Designing an antibody Fv against a Methylococcales transcriptional regulator

The target is a transcriptional regulator from Methylococcales, possibly a single domain of it: METLIPVSNDILDHYTKLCESVPLYPLHSEQDYDKAVVILNYLLDAGGANENHPLARLVDALGVFIGEYETHHEYLQ

The starting antibody Fv is: VH: QVQLQESGPGLVAPSQSLSITCTVSGFSLTVFDINWVRQPPGKGLEWLGMIRQDGLKAYNSALKSRLSISKDNSKSQVFLKMNSLHTDDTARYYCARSWAFIMQYWGQGTTLTVSS VL: DIVLTQSPASLSASVGETVTITCRASGNIGTRLAWYQQKQGKSPQLLVYSASYLKDGVPSRFSGSGSGTQYSLKINSLQPEDFGSYYCQHGRGLPLTFGGGTKLEIK

The two are predicted to dock like this:
């Protein structure tokens, strides 16, 4: 590739390992959503609640997937 | 670090309108949701409504006709307006930051008294 | 709207006792239940989220349990600082509601 945008083995490895703990992808079930919410709260407690903390951007990213799930399901209550 | 501070008029006459401001710091209103919750003296908590990070609004079903919530992301402020006040609206009013409908951080609250 | 019924409405207990507070939902809310503590004159504080997960900094003598429509908050070995009011709140979807509260008083 030139790529192809150069996707190194490090990026794949880091994303794969991150996703073992943080579901940084679209959510498709209530079970996935509920797990993501628990992980979000762990990240908030670890410092991500503060916008200046390095985890704040990971919180933001996970929150996007959580918020999208809520938007499509909050009216089915 | 994360802070929410409510400010309001304190005392308002019946039939008038309430306007309370929640000023936040340490986080962005484009990321977190803000809820309004009130507590009459000696009574329980009553959810009034929320404004989501994306601007979607929801209200307590019994109070919806009298409530309006808005925000200014650039000023880090959220606003609660309630019309047609009655003495039963006397309460302490809180704003609370939430994500996934869990209210993790609360302001200290501001007291509203509705009296002649 | 989901109605949350807490019991008991009030409870007297001594330091060192174990108490359990319950919350019943009028419809299935899964594990989307939070518990808040409010000491007199103070703002509510999150204790438990997602039915059973403790907020960071909450003592391990607190525990939450339940799913579906029945939930409990258990406080082991009560301490003087545990007296106050407790509220459950569902997060199944909008609108949100609180339970009526449980006032825990020193005997």

All structures and binding effects here are computed estimates that experiments would have to confirm.

Round one tests H:Q53R/H:F101H, where H: and L: mark the binder's heavy and light chains, unprefixed residues are the target's, and numbering runs sequentially along each chain. Carrying these changes, the binder is predicted to be stronger than the starting design. In CDR-H2, H:R53 hydrogen-bonds to the backbone of G63, where glutamine had no lasting contact. In CDR-H3, H:F101 lay against E70, whereas histidine rests on E74 and hydrogen-bonds to it, which a phenyl ring cannot do. H:R52, H:L56 and the H:K57 backbone also engage Y75, although salt bridges to E70 and E30 and a backbone bond to E51 disappear. Neither change can be credited alone, and both enter the parent sequence.

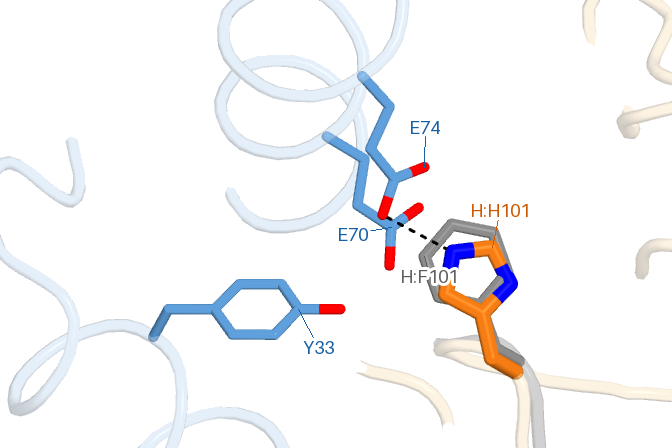
H:F101H near Y33, E70 and E74, with the old side chain gray, the new one orange and target residues blue. Only one of the repeated predictions is pictured each time, with dashes for its possible hydrogen bonds; the description keeps to bonds found in a majority of the models.

Round two tests L:Y53H. With this variant adopted, the binder is expected to hold the target about as before. The CDR-L2 tyrosine covers V38 and Y42, while the smaller histidine keeps only V38. The Y42 contact therefore seems dispensable. The parent sequence stays.

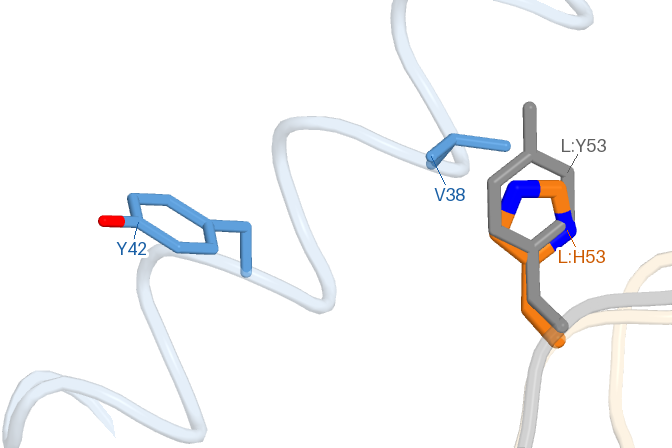
L:Y53H beside V38 and Y42.

In round three, H:A58K seems to hurt predicted binding badly. The CDR-H2 alanine only grazes Y75, and lysine finds no lasting partner. Its neighbors H:R52, H:L56 and H:K57 all lose their hold on Y75, while L:R32 regains a salt bridge to E30. A long, charged side chain here plausibly unsettles the loop's fit around the target tyrosine. The change is dropped.

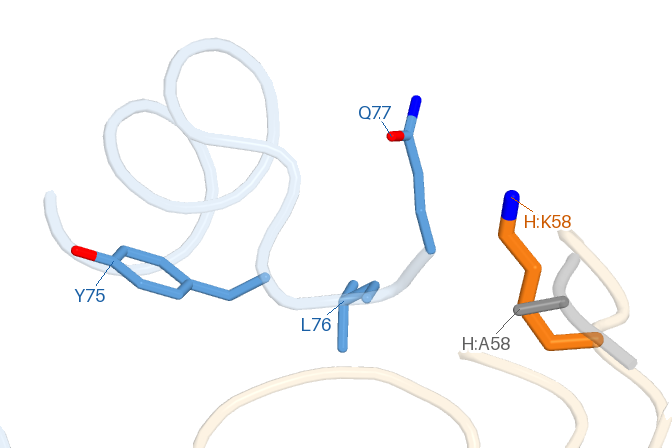
H:A58K with Y75, L76 and Q77.

Round four brings L:R32H/L:S50E, after which the modelled complex is far less stable. In CDR-L1, histidine keeps arginine's contact with Y33 but replaces the D34 salt bridge with hydrogen bonds to E30 and D34. In CDR-L2, glutamate lies more fully against V37 and V38 than serine did, but brings its negative charge close to D34. Removing a positive charge and adding a negative one probably suits this acidic patch poorly, and CDR-H2 also lets go of Y75. Neither change is kept.

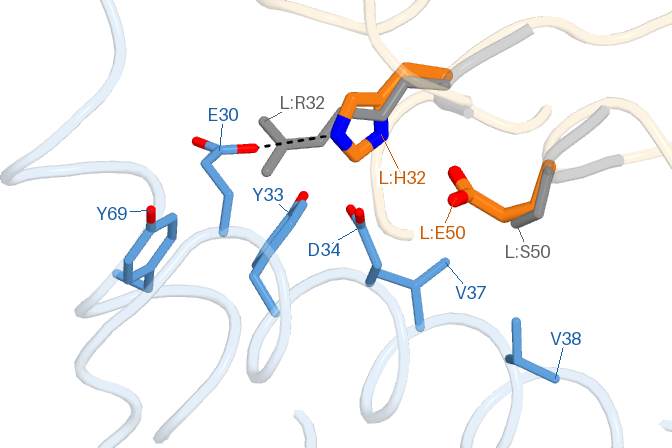
L:R32H/L:S50E among E30, Y33, D34, V37 and V38.

In round five, the H:G26R/H:L56F variant is predicted to bind much worse. Arginine in CDR-H1, like the glycine before it, only skims the target loop around A49 and E51. Phenylalanine touches Y75 as leucine did, but the H:K57 backbone loses its hydrogen bond to that residue. The larger ring may shift Y75, though arginine could share the blame. The parent sequence is retained.

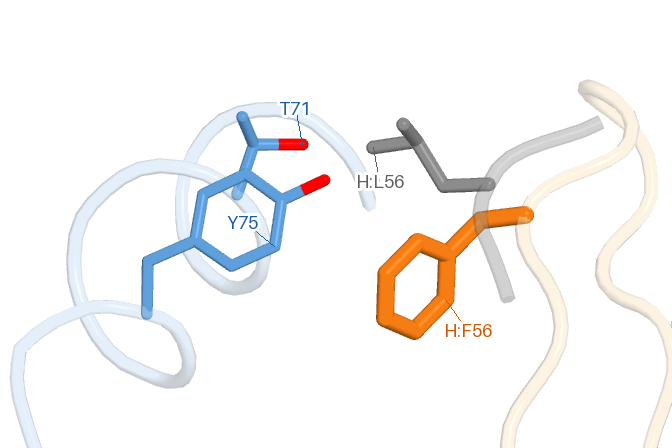
H:L56F next to T71 and Y75.

In round six, H:R97L/H:A100I shows far poorer computed binding. Both positions are in CDR-H3. Leucine gives up arginine's faint contact with A49, while isoleucine extends alanine's contact with V37 to Y33, L40 and I66. That looks like good hydrophobic burial, yet H:R52 leaves Y75 and L:L94 leaves E74. Extra bulk may lever the binder away from that end of the site, so more contact at one residue need not improve the whole. The pair is discarded.

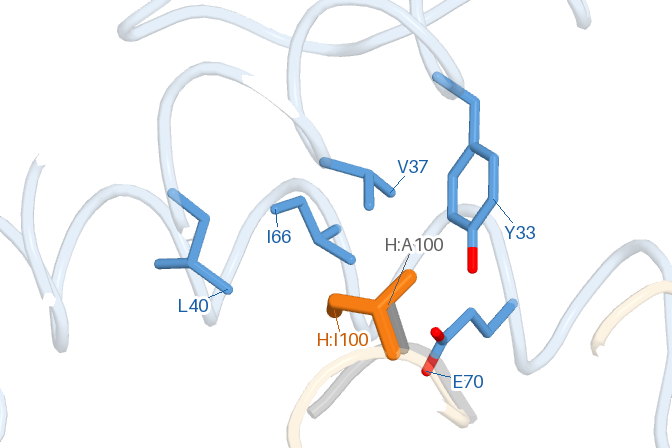
H:A100I among Y33, V37, L40, I66 and E70.

Round seven tests H:H101F/L:R32Q, and the binder carrying them is predicted to be weaker than the parent sequence. The restored phenylalanine sits against E70 and Y75, giving up the hydrogen bond to E74. Glutamine trades the D34 salt bridge for hydrogen bonds to E30, D34 and Y75. Meanwhile H:R52 and H:L56 lose Y75, which now meets the light chain. This rearranged fit apparently does not repay the lost polar interactions, and it is not carried forward.

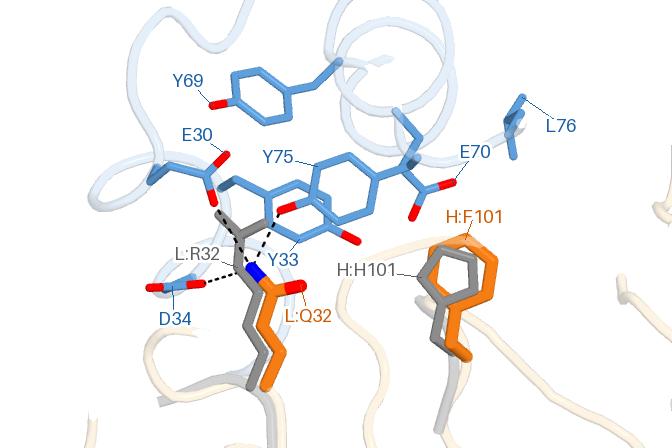
L:R32Q/H:H101F with E30, Y33, D34, E70 and Y75.

Round eight introduces H:I102V/L:Y49N. Once these are in place, the binder is expected to grip more loosely. In CDR-H3, valine loses isoleucine's marginal reach to V37 and N41. In the light framework, tyrosine lay against N41, and asparagine hydrogen-bonds to it instead. Both side chains shrink, and an exposed hydrogen bond, which competes with water, may not make up for the lost surface. Both changes are set aside.

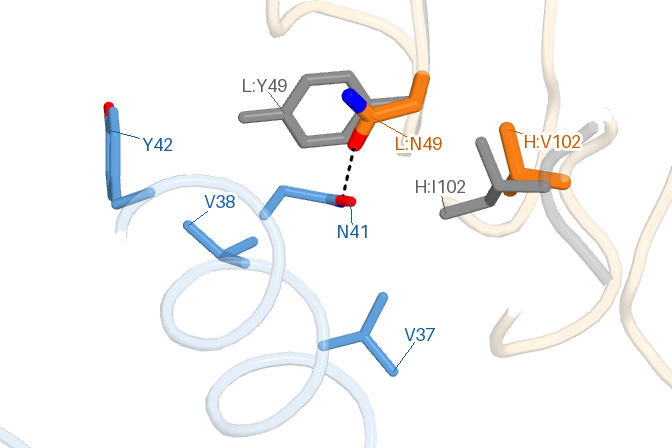
L:Y49N/H:I102V near V37, V38, N41 and Y42.

In round nine, H:L56I/H:K57E appears to hurt predicted binding. Leucine's contact with Y75 and the lysine backbone's hydrogen bond to it both vanish, as does the L:L94 contact with E74. Isoleucine branches closer to the backbone than leucine, and glutamate adds negative charge near an acidic stretch of the target, so either could disturb the fit. The parent sequence stands.

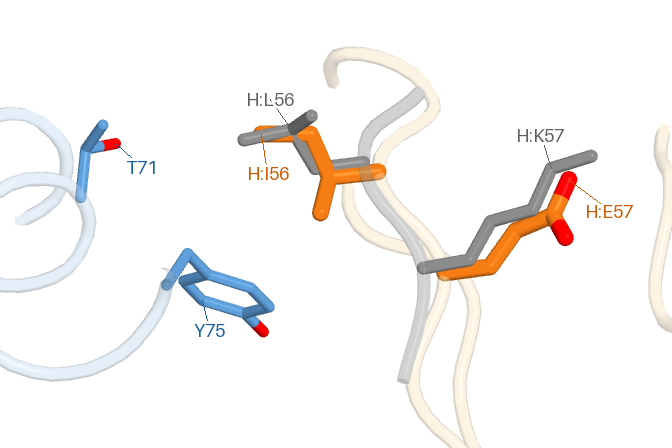
H:L56I/H:K57E with T71 and Y75.

Following H:R52Y/H:R53K in round ten, the complex is computed to be less stable. H:R52 hydrogen-bonds to T71 and rests against Y75, whereas tyrosine merely brushes E70, E74 and Y75. Lysine keeps the charge of H:R53 but not its bond to the G63 backbone. Arginine's reach and broad hydrogen-bonding tip probably matter at one or both sites, and both arginines stay.

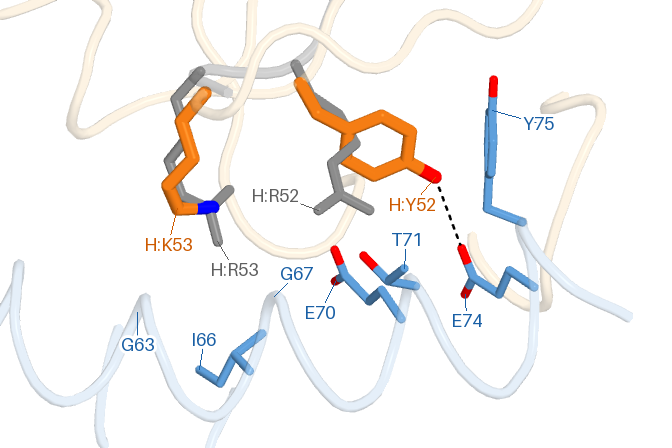
H:R52Y/H:R53K near G63, G67, E70, T71, E74 and Y75.

In round eleven, the H:V31I/H:A100L variant binds far worse, by prediction. In the parent sequence, the CDR-H1 valine meets D60 and the alanine meets V37. The variant yields no reliable bound arrangement, so its contacts cannot explain the result. Still, as in round six, a large loss accompanies a bigger side chain at H:100, which hints at limited room. The pair is rejected.

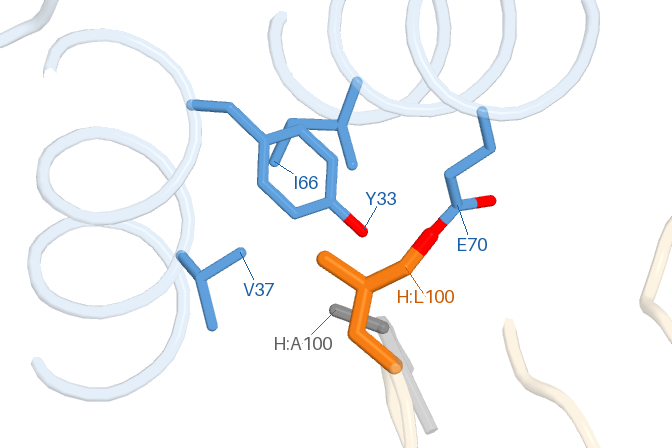
H:A100L with Y33, V37, I66 and E70.

In round twelve, H:K57M shows essentially unchanged modelled binding. Methionine makes the same hydrogen bond to Y75 as lysine, because the bond comes from the backbone. The positive charge thus seems unnecessary, although this does not show that round nine's glutamate is harmless. Lysine is kept.

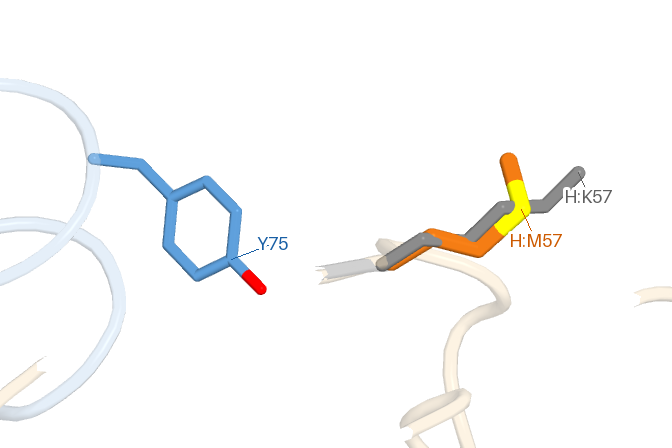
H:K57M beside Y75.

Round thirteen tests H:G26I/L:T31I. With these changes, the binder is probably stronger than the parent sequence in the prediction. In CDR-L1, isoleucine settles against D34, which threonine scarcely reached. H:I26 has no persistent contact where glycine skimmed A49 and E51, but nearby H:F32 gains A49. Added surface at L:31 or a less flexible CDR-H1 could be responsible, and the pair does not separate these explanations. Both changes join the parent sequence.

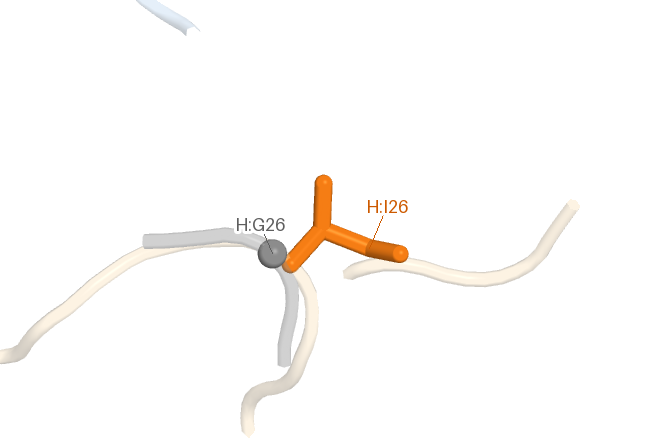
H:G26I, with no target residue near enough to be drawn.

Round fourteen introduces H:F32Y/H:A58V, with which the binder is expected to hold the target more loosely. Tyrosine keeps phenylalanine's contact with L44 but loses A49, perhaps because its hydroxyl fits poorly there. Valine presses on Y75 more than alanine did, yet the H:K57 bond to Y75 and the L:L94 contact with E74 are lost. As in round three, enlarging H:58 coincides with disruption around Y75. Neither change is adopted.

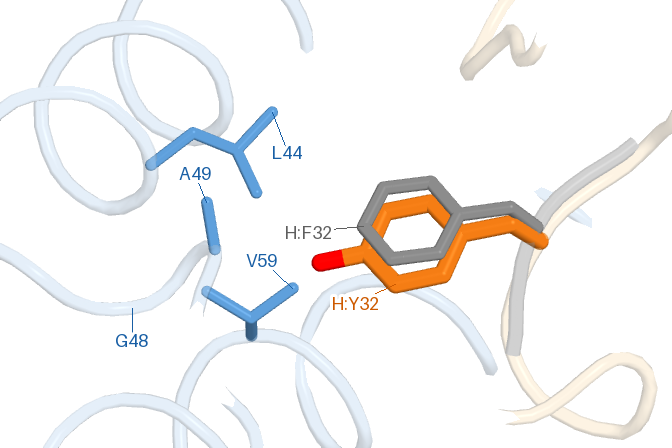
H:F32Y near L44, G48, A49 and V59.

In round fifteen, H:W99Q seems to help predicted binding. The CDR-H3 tryptophan spans L40, L44, G63 and I66, while glutamine touches only L40. Elsewhere, H:I26 now meets N50 and forms a backbone hydrogen bond with E51, and H:V31 meets D60, though H:F32 loses A49 and H:R53 loses G63. The bulky ring may have kept CDR-H1 from seating closely. This change stands alone, so it earns the credit and enters the parent sequence.

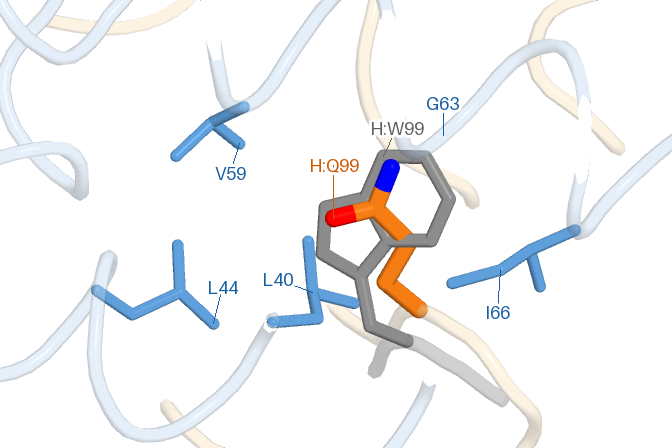
H:W99Q among L40, L44, V59, G63 and I66.

Following H:Y105R/L:R32Y in round sixteen, the modelled complex is about equally stable. At the end of CDR-H3, arginine loses tyrosine's contact with A49, which H:F32 picks up while releasing V59. L:Y32 replaces the salt bridges to E30 and D34 with hydrogen bonds and close contact, and still meets Y33. H:R52 leaves Y75. A large polar ring may substitute for the charge at L:32, unless the two changes offset each other. The parent sequence is unchanged.

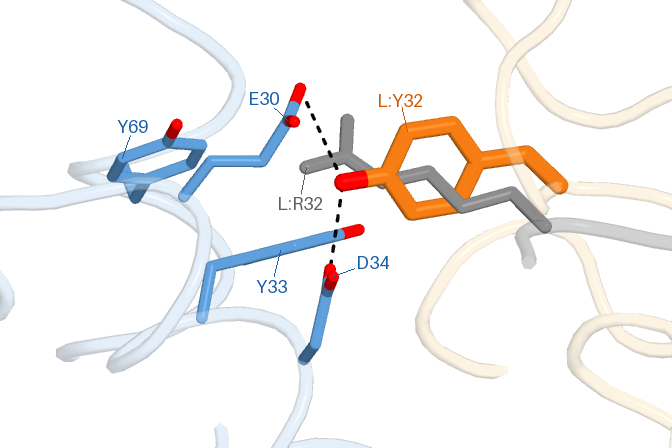
L:R32Y with E30, Y33, D34 and Y69.

In round seventeen, the H:Q99D/L:D56N variant is predicted to bind about equally well. Aspartate keeps the L40 contact and adds a hydrogen bond to N41. In CDR-L2, asparagine still touches D45 and removes the clash of like charges, but loses a backbone hydrogen bond to it. Gains and losses plausibly cancel, and the pair is not taken up.

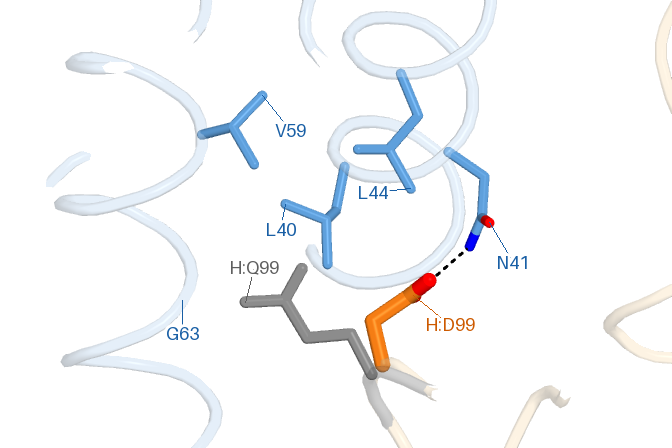
H:Q99D near L40, N41, L44, V59 and G63.

In round eighteen, H:R97T shows little difference in computed binding. Threonine loses arginine's hydrogen bond to the A49 backbone, while H:F27 and H:F32 move against A49 and H:F32 leaves V59. These neighbors may compensate. This tolerance also points toward H:A100I as round six's problem, though the substitution and parent sequence differ. Arginine remains.

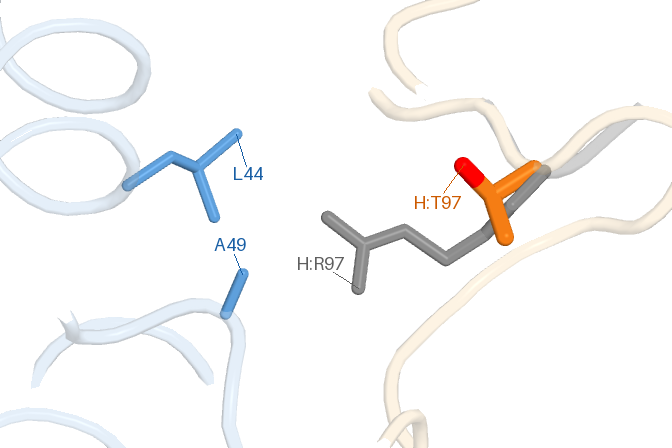
H:R97T beside L44 and A49.

The best design overall comes from round fifteen and carries H:G26I/H:Q53R/H:W99Q/H:F101H/L:T31I. It is predicted to bind far better than the start, with a confidently modelled interface: VH: QVQLQESGPGLVAPSQSLSITCTVSIFSLTVFDINWVRQPPGKGLEWLGMIRRDGLKAYNSALKSRLSISKDNSKSQVFLKMNSLHTDDTARYYCARSQAHIMQYWGQGTTLTVSS VL: DIVLTQSPASLSASVGETVTITCRASGNIGIRLAWYQQKQGKSPQLLVYSASYLKDGVPSRFSGSGSGTQYSLKINSLQPEDFGSYYCQHGRGLPLTFGGGTKLEIK

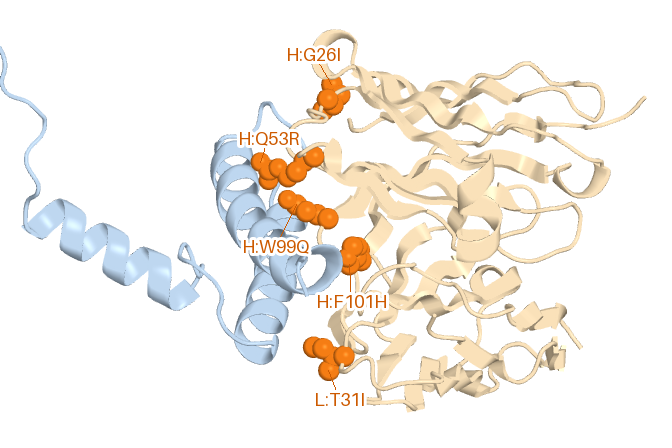
The final complex, with the target pale blue, the binder pale orange and side chains that differ from the start as orange spheres.

The predictions favor a binder that secures the region around E74 and Y75. That means histidine at H:101 to hydrogen-bond with E74, arginine at H:52 to reach G67, T71 and Y75, leucine at H:56, an undisturbed backbone at H:57 and a small residue at H:58. Many of the predicted losses disturb this cluster.

On the target's acidic surfaces, the favored design places positive side chains: L:R32 by E30 and D34, L:R92 by E30, L:K55 by D45 and H:R53 by D60. Tyrosine may also serve at L:32. Nonpolar contact comes from L:I31 against D34, L:Y49 against N41 and H:F32 against L44 and V59, while H:I26 meets the target loop at N50 and E51.

Near V37 and L40, the predictions favor modest size, with alanine at H:100 and a polar residue smaller than tryptophan at H:99. H:97, L:53 and the H:57 side chain allow some variation. The things to avoid, bearing in mind that most were tested in pairs, are bulk at H:58 or H:100, added negative charge beside D34, and changes that pull CDR-H2 away from Y75.